Designing a minibinder against PhnB

The binder covers a largely hydrophobic stretch of β-strands, with neighboring loops and a short helix, on the putative glyoxalase superfamily protein PhnB from the Bacteroidota/Chlorobiota group. It has 63 residues and meets this surface mainly through its first two helices.

Target: MESLSPNFFVNNITETIEFYKLLGFNTIMTVPEEGVDYIWAMMSNGNVNLMFQTFESLGNELPEVTRTDGGSLLLYIKLKGIRDFFETIKDKVTILKGLEKTFYGATEFSIKDINGYVLTFAEDE

Starting binder: SYREEYMSAFKRLADLYLKYRAEGDPKRAEIFRAGMYFMIALMSDLTEEDVEEARRILKELDQ

In silico complex, binder last:
């Protein structure tokens, strides 16, 4: 296996882009390129690459993909400088779990994104 | 229909792939190749002609 590029289904790409900019992601590409009625976006932060797509644009394709917000998955994202990152975003997002040291030697916190997806950020100590 | 926008995004991702290959960052370049595959795999209104053009472009990147 060489790479992973997860694609998250969302209702509104523009709102999703603005939320992920708060997390330090940059927009790489959108479809369409201009306007406000995007159906897809690619965003990146360092080695983390995410795609977002509207439920509408999927239509009836891949009926195995659930059409509910947030799905049944969680992203575990490792980074450096987790305490400064938490301070930067904590008042801008829904915090599900604040900074904690885990029994396996990580400092972690968890948020819910604007679409109901759970993100856990972690730094090895 | 967003067919033209899909193909425009596909071609721009190809340009990004070539840019990062030339700059010696093949790991980042492969991210843009994955995006190119995504434009043709899961976007629902591409024609057979679009798919054939996309296949030719992908083959040229492997040269």
């Amino acid at each position: 296996m060489e790479s992973l590029s997860p694609n998250f289904f969302v209702n509104n790409i523009t709102e999703t882009i603005e939320f992920y900019k708060l997390l330090g992601f940059n927009t790489i590409m959108t479809v369409p390129e201009e306007g406000v009625d995007y159906i897809w976006a690619m965003m990146s932060n360092g080695n983390v690459n995410l795609m977002f797509q509207t439920f509408e644009s999927l239509g009836n394709e891949l009926p195995e993909v659930t059409r509910t917000d947030g799905g049944s998955l969680l992203l575990y994202i490792k980074l450096k400088g987790i305490r400064d990152f938490f301070e930067t975003i904590k008042d801008k997002v829904t915090i599900l779990k604040g900074l904690e040291k885990t029994f396996y030697g990580a400092t972690e916190f968890s948020i819910k994104d604007i679409n109901g997806y759970v993100l856990t950020f972690a730094e090895d100590e | 229909s967003y067919r033209e926008e899909y193909m425009s995004a596909f071609k721009r991702l190809a340009d990004l792939y070539l840019k990062y290959r030339a700059e010696g960052d093949p790991k980042r370049a492969e991210i843009f190749r994955a995006g190119m595959y995504f434009m043709i795999a899961l976007m629902s209104d591409l024609t057979e002609e679009d798919v054939e053009e996309a296949r030719r472009i992908l083959k040229e990147l492997d040269q």

All structures and outcomes here are computed, and none has been confirmed by experiment. Each design edits the baseline, meaning the best binder so far.

1. Problem: How does Y6I stack up against the baseline on predicted binding? Solution: Ahead of it, so Y6I is carried forward. In helix 1, Tyr6 rests on the target's Val31 and Ile39, whereas Ile6 only grazes Val31. The binder's Ala9 also loses its packing against target Met29. These thinner contacts do not explain the gain.

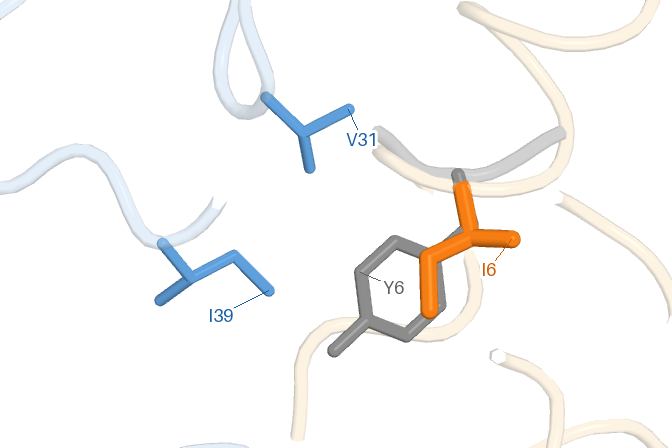
Y6I beside target Val31 and Ile39, with the old side chain gray, the new one orange and target residues blue. Each close-up shows one of several predicted models, with close polar atoms joined by dashes; the text follows the consensus of the predictions, so the two can differ.

2. Problem: What is the predicted binding consequence of F32S? Solution: Reduced binding. Phe32, in helix 2, lies against the target's Ile28, while the small, polar serine finds no lasting partner. A new contact between binder Lys27 and target Asn47 apparently cannot replace that hydrophobic packing.

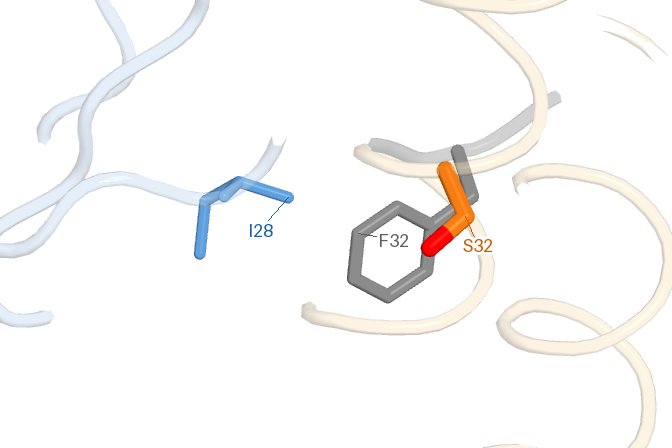
F32S beside target Ile28.

3. Problem: Is M39F predicted to strengthen binding? Solution: No, binding stays about the same, and the baseline keeps Met39. This helix 2 methionine touches the target's Trp40, and phenylalanine reaches Val31 as well. Either hydrophobic side chain seems to suit the site.

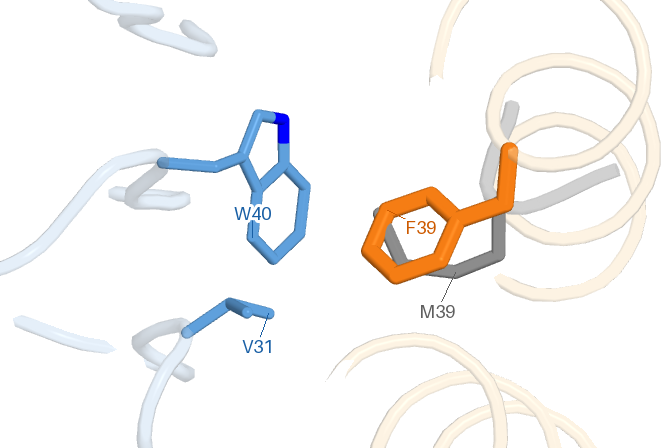
M39F beside target Val31 and Trp40.

4. Problem: Is predicted binding impaired by M39W? Solution: Yes, it is impaired. Met39 sits against target Trp40, but with tryptophan the binder cannot be placed reliably, so its new contacts are unknown. Since phenylalanine fits, the larger double ring may exceed the available room.

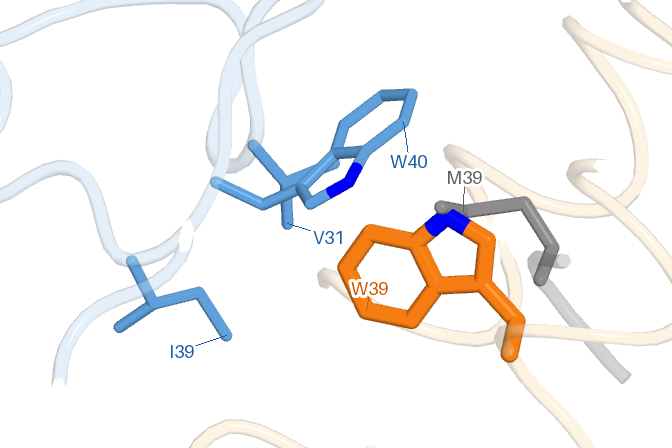
M39W beside target Val31, Ile39 and Trp40.

5. Problem: Would you expect L42R to loosen the binder's hold? Solution: No, the predicted hold is about the same, and the baseline stands. In helix 2, Leu42 contacts the target's Gln53, whereas arginine lies against Leu62. The binder's Met43 also gains contact with target Trp40. Arginine's flexible chain may simply trade one resting place for another.

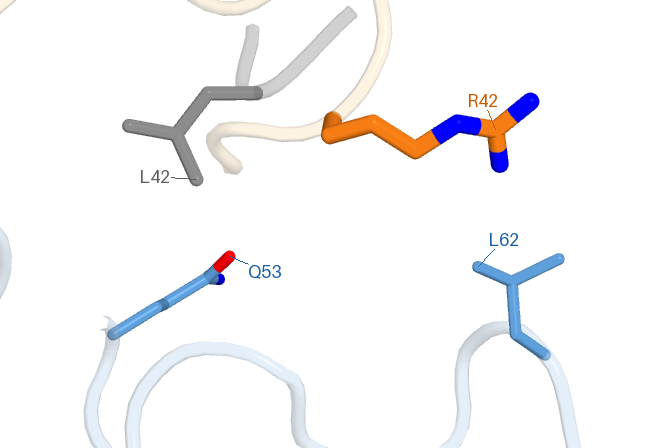
L42R beside target Gln53 and Leu62.

6. Problem: How does A9S with L42Y stack up against the baseline on predicted binding? Solution: Far behind it. Beforehand, Ala9 in helix 1 brushes the target's Met29 and Val31, and Leu42 meets Gln53. Afterward, no dependable binding arrangement emerges. A hydroxyl near hydrophobic residues or a bulky ring at position 42 could be responsible, but the paired edits cannot be separated.

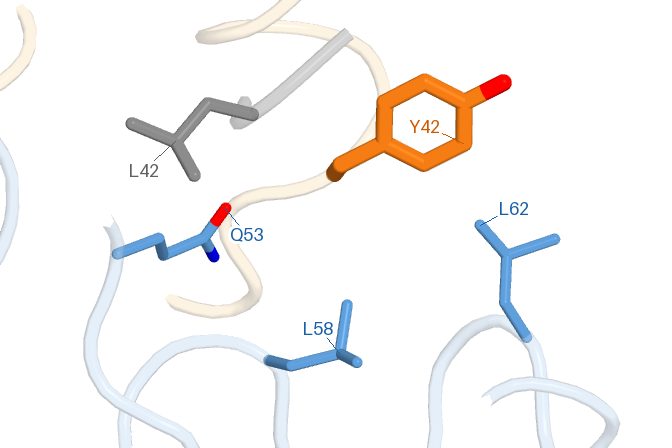
L42Y, one of the two edits, beside target Gln53, Leu58 and Leu62.

7. Problem: What is the predicted binding consequence of L13T? Solution: Reduced binding. Both leucine and threonine at this helix 1 position touch the target's Met29. The binder's Arg12 loses that same partner, although its Phe32, Phe38 and Met39 gain contacts. Threonine is shorter, more polar and less suited to a helix, which may outweigh those additions.

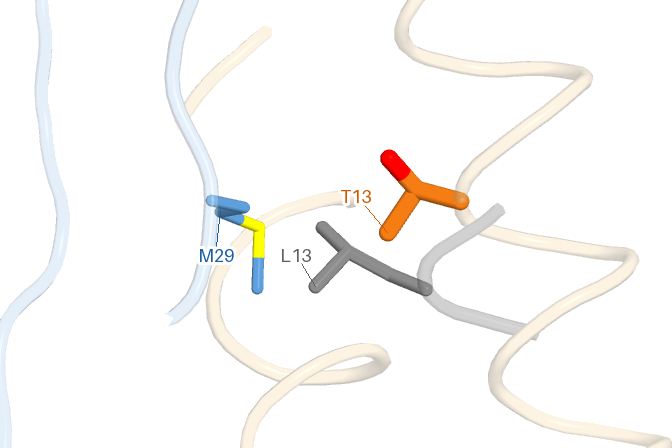
L13T beside target Met29.

8. Problem: Is G35W predicted to strengthen binding? Solution: No, binding gets weaker. Gly35, in helix 2, just skims the target's Met42, and tryptophan leaves the binder's placement uncertain. Glycine's lack of a side chain probably lets the helix lie close to the strands, where a large ring would collide.

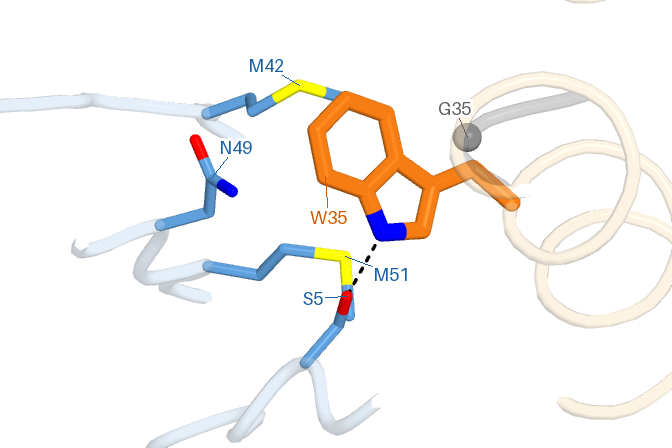
G35W beside target Ser5, Met42, Asn49 and Met51.

9. Problem: Is predicted binding impaired by A34L? Solution: Yes, it is impaired. Ala34, in helix 2, has only slight contact with the target's Ser3, while leucine reaches Met51. Binder residues 42 to 44 gain contacts, but its Phe38 leaves target Trp40. The added bulk may alter how the helix sits, though the contacts offer no clear cause.

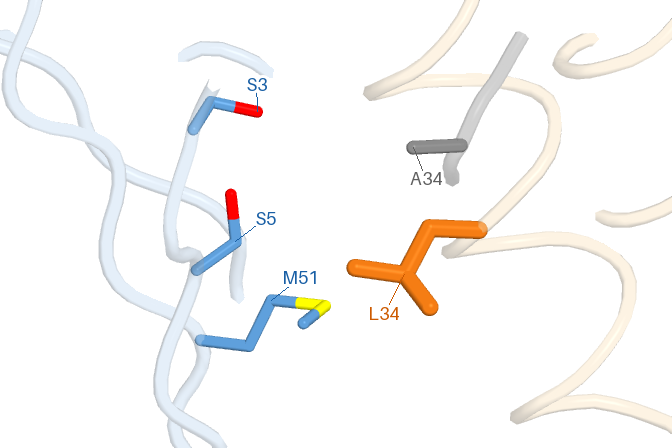
A34L beside target Ser3, Ser5 and Met51.

10. Problem: Would you expect L42A to loosen the binder's hold? Solution: No, it is predicted to tighten it greatly, and L42A joins the baseline. Leucine's packing on target Gln53 gives way to a hydrogen bond from the backbone of Ala42 to that residue. The binder's Leu13 and Met43 gain contact with target Trp40, and its Ser44 bonds backbone to backbone with target Ser57. A like-charge pairing of binder Glu30 and target Glu2 disappears, as does packing of binder Phe32 on Ile28 and Phe38 on Trp40. Several of these shifts also accompany A34L, so they alone do not explain the gain. The small side chain plausibly lets the helix end settle closer.

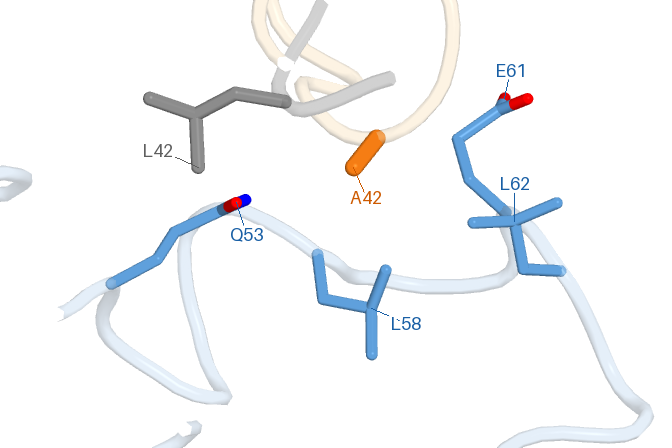
L42A beside target Gln53, Leu58, Glu61 and Leu62, with the old binder laid onto the new pose.

11. Problem: How does M43K stack up against the baseline on predicted binding? Solution: Far behind it. Met43, in the loop after helix 2, nestles against the target's Trp40 and Gln53. Lysine instead hydrogen bonds to the backbone of target Ser57, and the binder shifts. Its Arg12 and Phe32 gain packing, but Tyr2 loses target Pro32 and Asp37, and Ile6 loses target Ile39. Putting a charge here seems to remove a hydrophobic anchor.

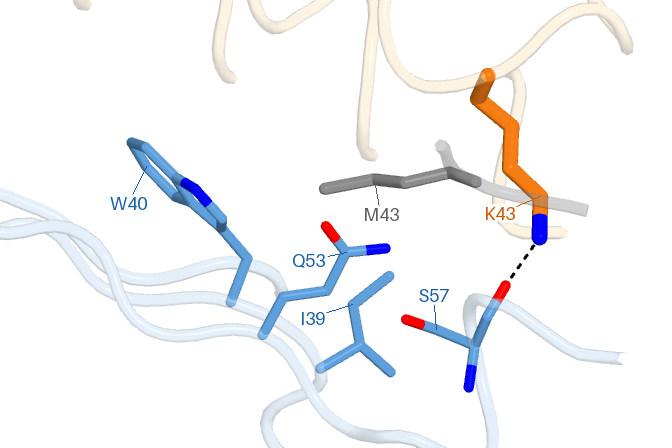
M43K beside target Ile39, Trp40, Gln53 and Ser57.

12. Problem: What is the predicted binding consequence of E5D with M39F? Solution: Enhanced binding, and both edits are carried forward. In helix 1, the shorter Asp5 keeps glutamate's contact with target Pro32. Phe39 adds target Val31 to methionine's contact with Trp40, and binder Phe38 picks up target Ser5. Broader packing may help, but M39F alone is neutral on an earlier baseline and E5D is never tried alone, so neither can take the credit.

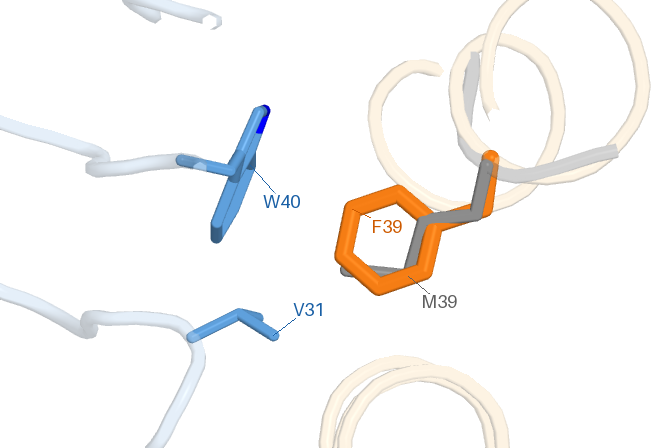
M39F, one of the two edits, beside target Val31 and Trp40.

13. Problem: Is F38Y predicted to strengthen binding? Solution: No, binding stays about the same, and Phe38 remains. This helix 2 ring lies on the target's Ser5, Asn7 and Met51. Tyrosine keeps all three, adds Pro6 and hydrogen bonds to the backbone of Ser5. That bond may only repay the cost of taking the hydroxyl out of water.

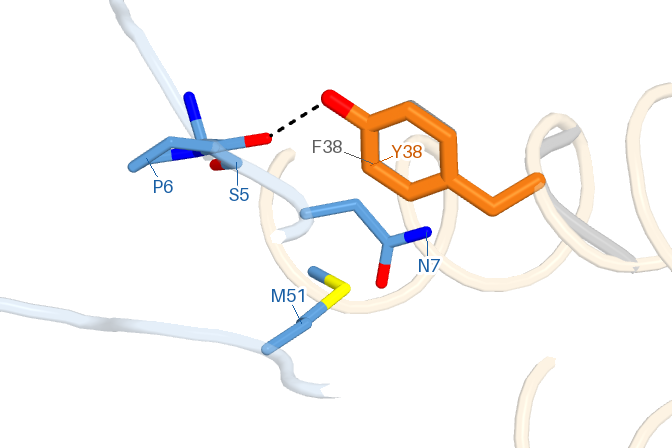
F38Y beside target Ser5, Pro6, Asn7 and Met51.

14. Problem: Is predicted binding impaired by A42E? Solution: Yes, severely. Alanine's backbone bond to target Gln53 vanishes, and glutamate makes only glancing contact with Leu62. Binder Tyr2, Ile6 and Leu13 also lose contacts with target Asp37, Ile39 and Trp40, respectively. The longer side chain probably prevents close seating, and its charge may be unwelcome near the target's Glu61.

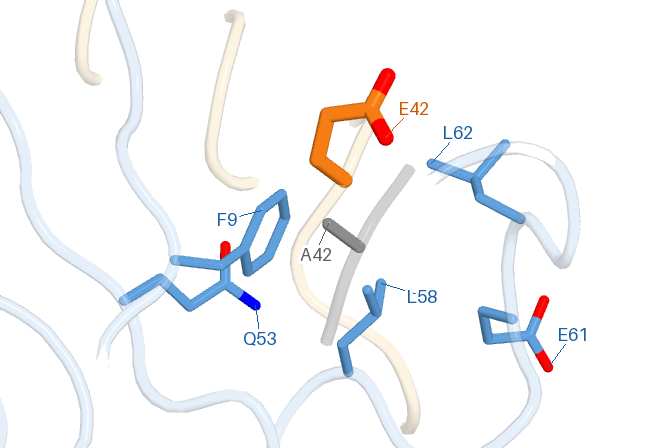
A42E beside target Phe9, Gln53, Leu58, Glu61 and Leu62.

15. Problem: Would you expect F38A with A42N to loosen the binder's hold? Solution: Yes, the predicted hold loosens greatly. Ala38 retains target Met51 but gives up the ring's contacts with Ser5 and Asn7. Asn42 preserves the backbone bond to target Gln53, so that bond alone is evidently not enough. Lost aromatic packing, a larger polar residue at position 42, or both could be the cause.

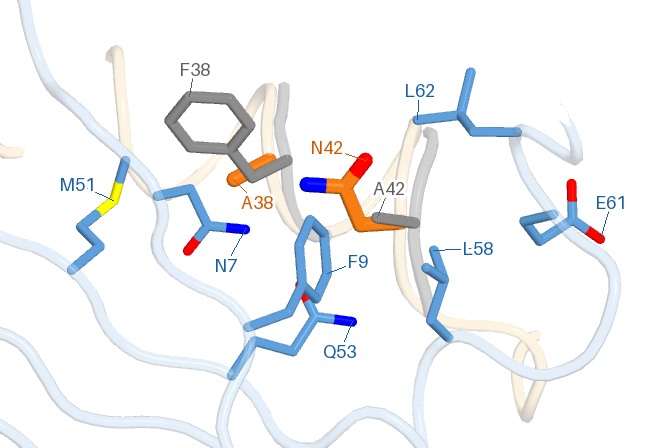
F38A and A42N beside target Asn7, Phe9, Met51, Gln53, Leu58, Glu61 and Leu62.

16. Problem: How does S44A stack up against the baseline on predicted binding? Solution: Roughly level, so Ser44 stays. This loop serine hydrogen bonds to the backbone of target Ser57 through both its own backbone and its hydroxyl. Alanine keeps only the backbone bond, suggesting that the hydroxyl contributes little.

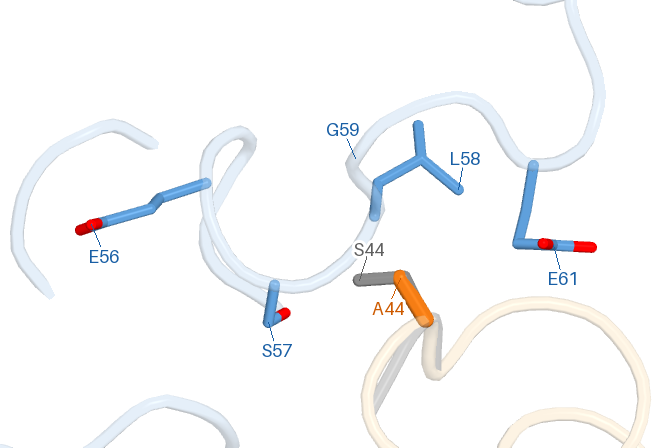
S44A beside target Glu56, Ser57, Leu58, Gly59 and Glu61.

The best binder overall is design 12, which carries E5D, Y6I, M39F and L42A and is predicted to bind far better than the starting binder.

Final binder: SYREDIMSAFKRLADLYLKYRAEGDPKRAEIFRAGMYFFIAAMSDLTEEDVEEARRILKELDQ

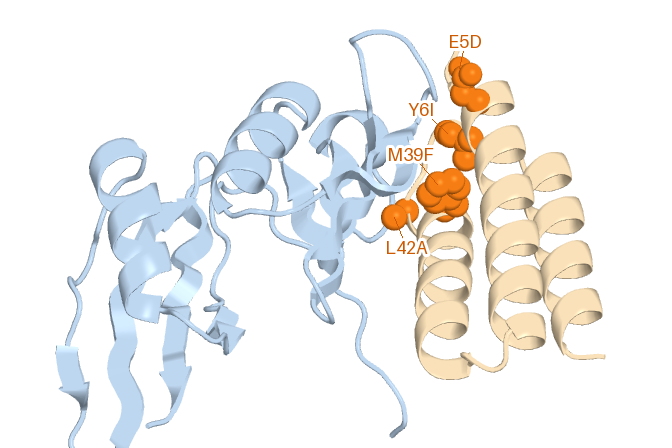
The whole final complex, with the target pale blue, the binder pale orange and side chains that differ from the start as orange spheres.

The predictions favor hydrophobic cover over the target's strands. On the binder, that means leucine at 13 against Met29 and Trp40, phenylalanine at 32 against Met42, phenylalanine or tyrosine at 38 over Ser5, Asn7 and Met51, phenylalanine or methionine at 39 against Trp40, and methionine at 43 against Trp40 and Gln53. Isoleucine is preferred to tyrosine at 6. Binder Tyr2, Ile31 and Arg12, which forms a salt bridge with target Glu33, also sit in the modelled interface but are never varied.

Where helix 2 approaches the target, the predictions favor small residues: alanine at 34, glycine at 35 and, above all, alanine at 42, with the binder's backbone bonding to target Gln53 and Ser57. They argue against leucine at 34, tryptophan at 35 or 39, glutamate at 42, and polar replacements for the hydrophobic residues at 13, 32 and 43. Side-chain hydrogen bonds at 38 and 44 make little predicted difference, so a close fit appears to matter more than extra contacts.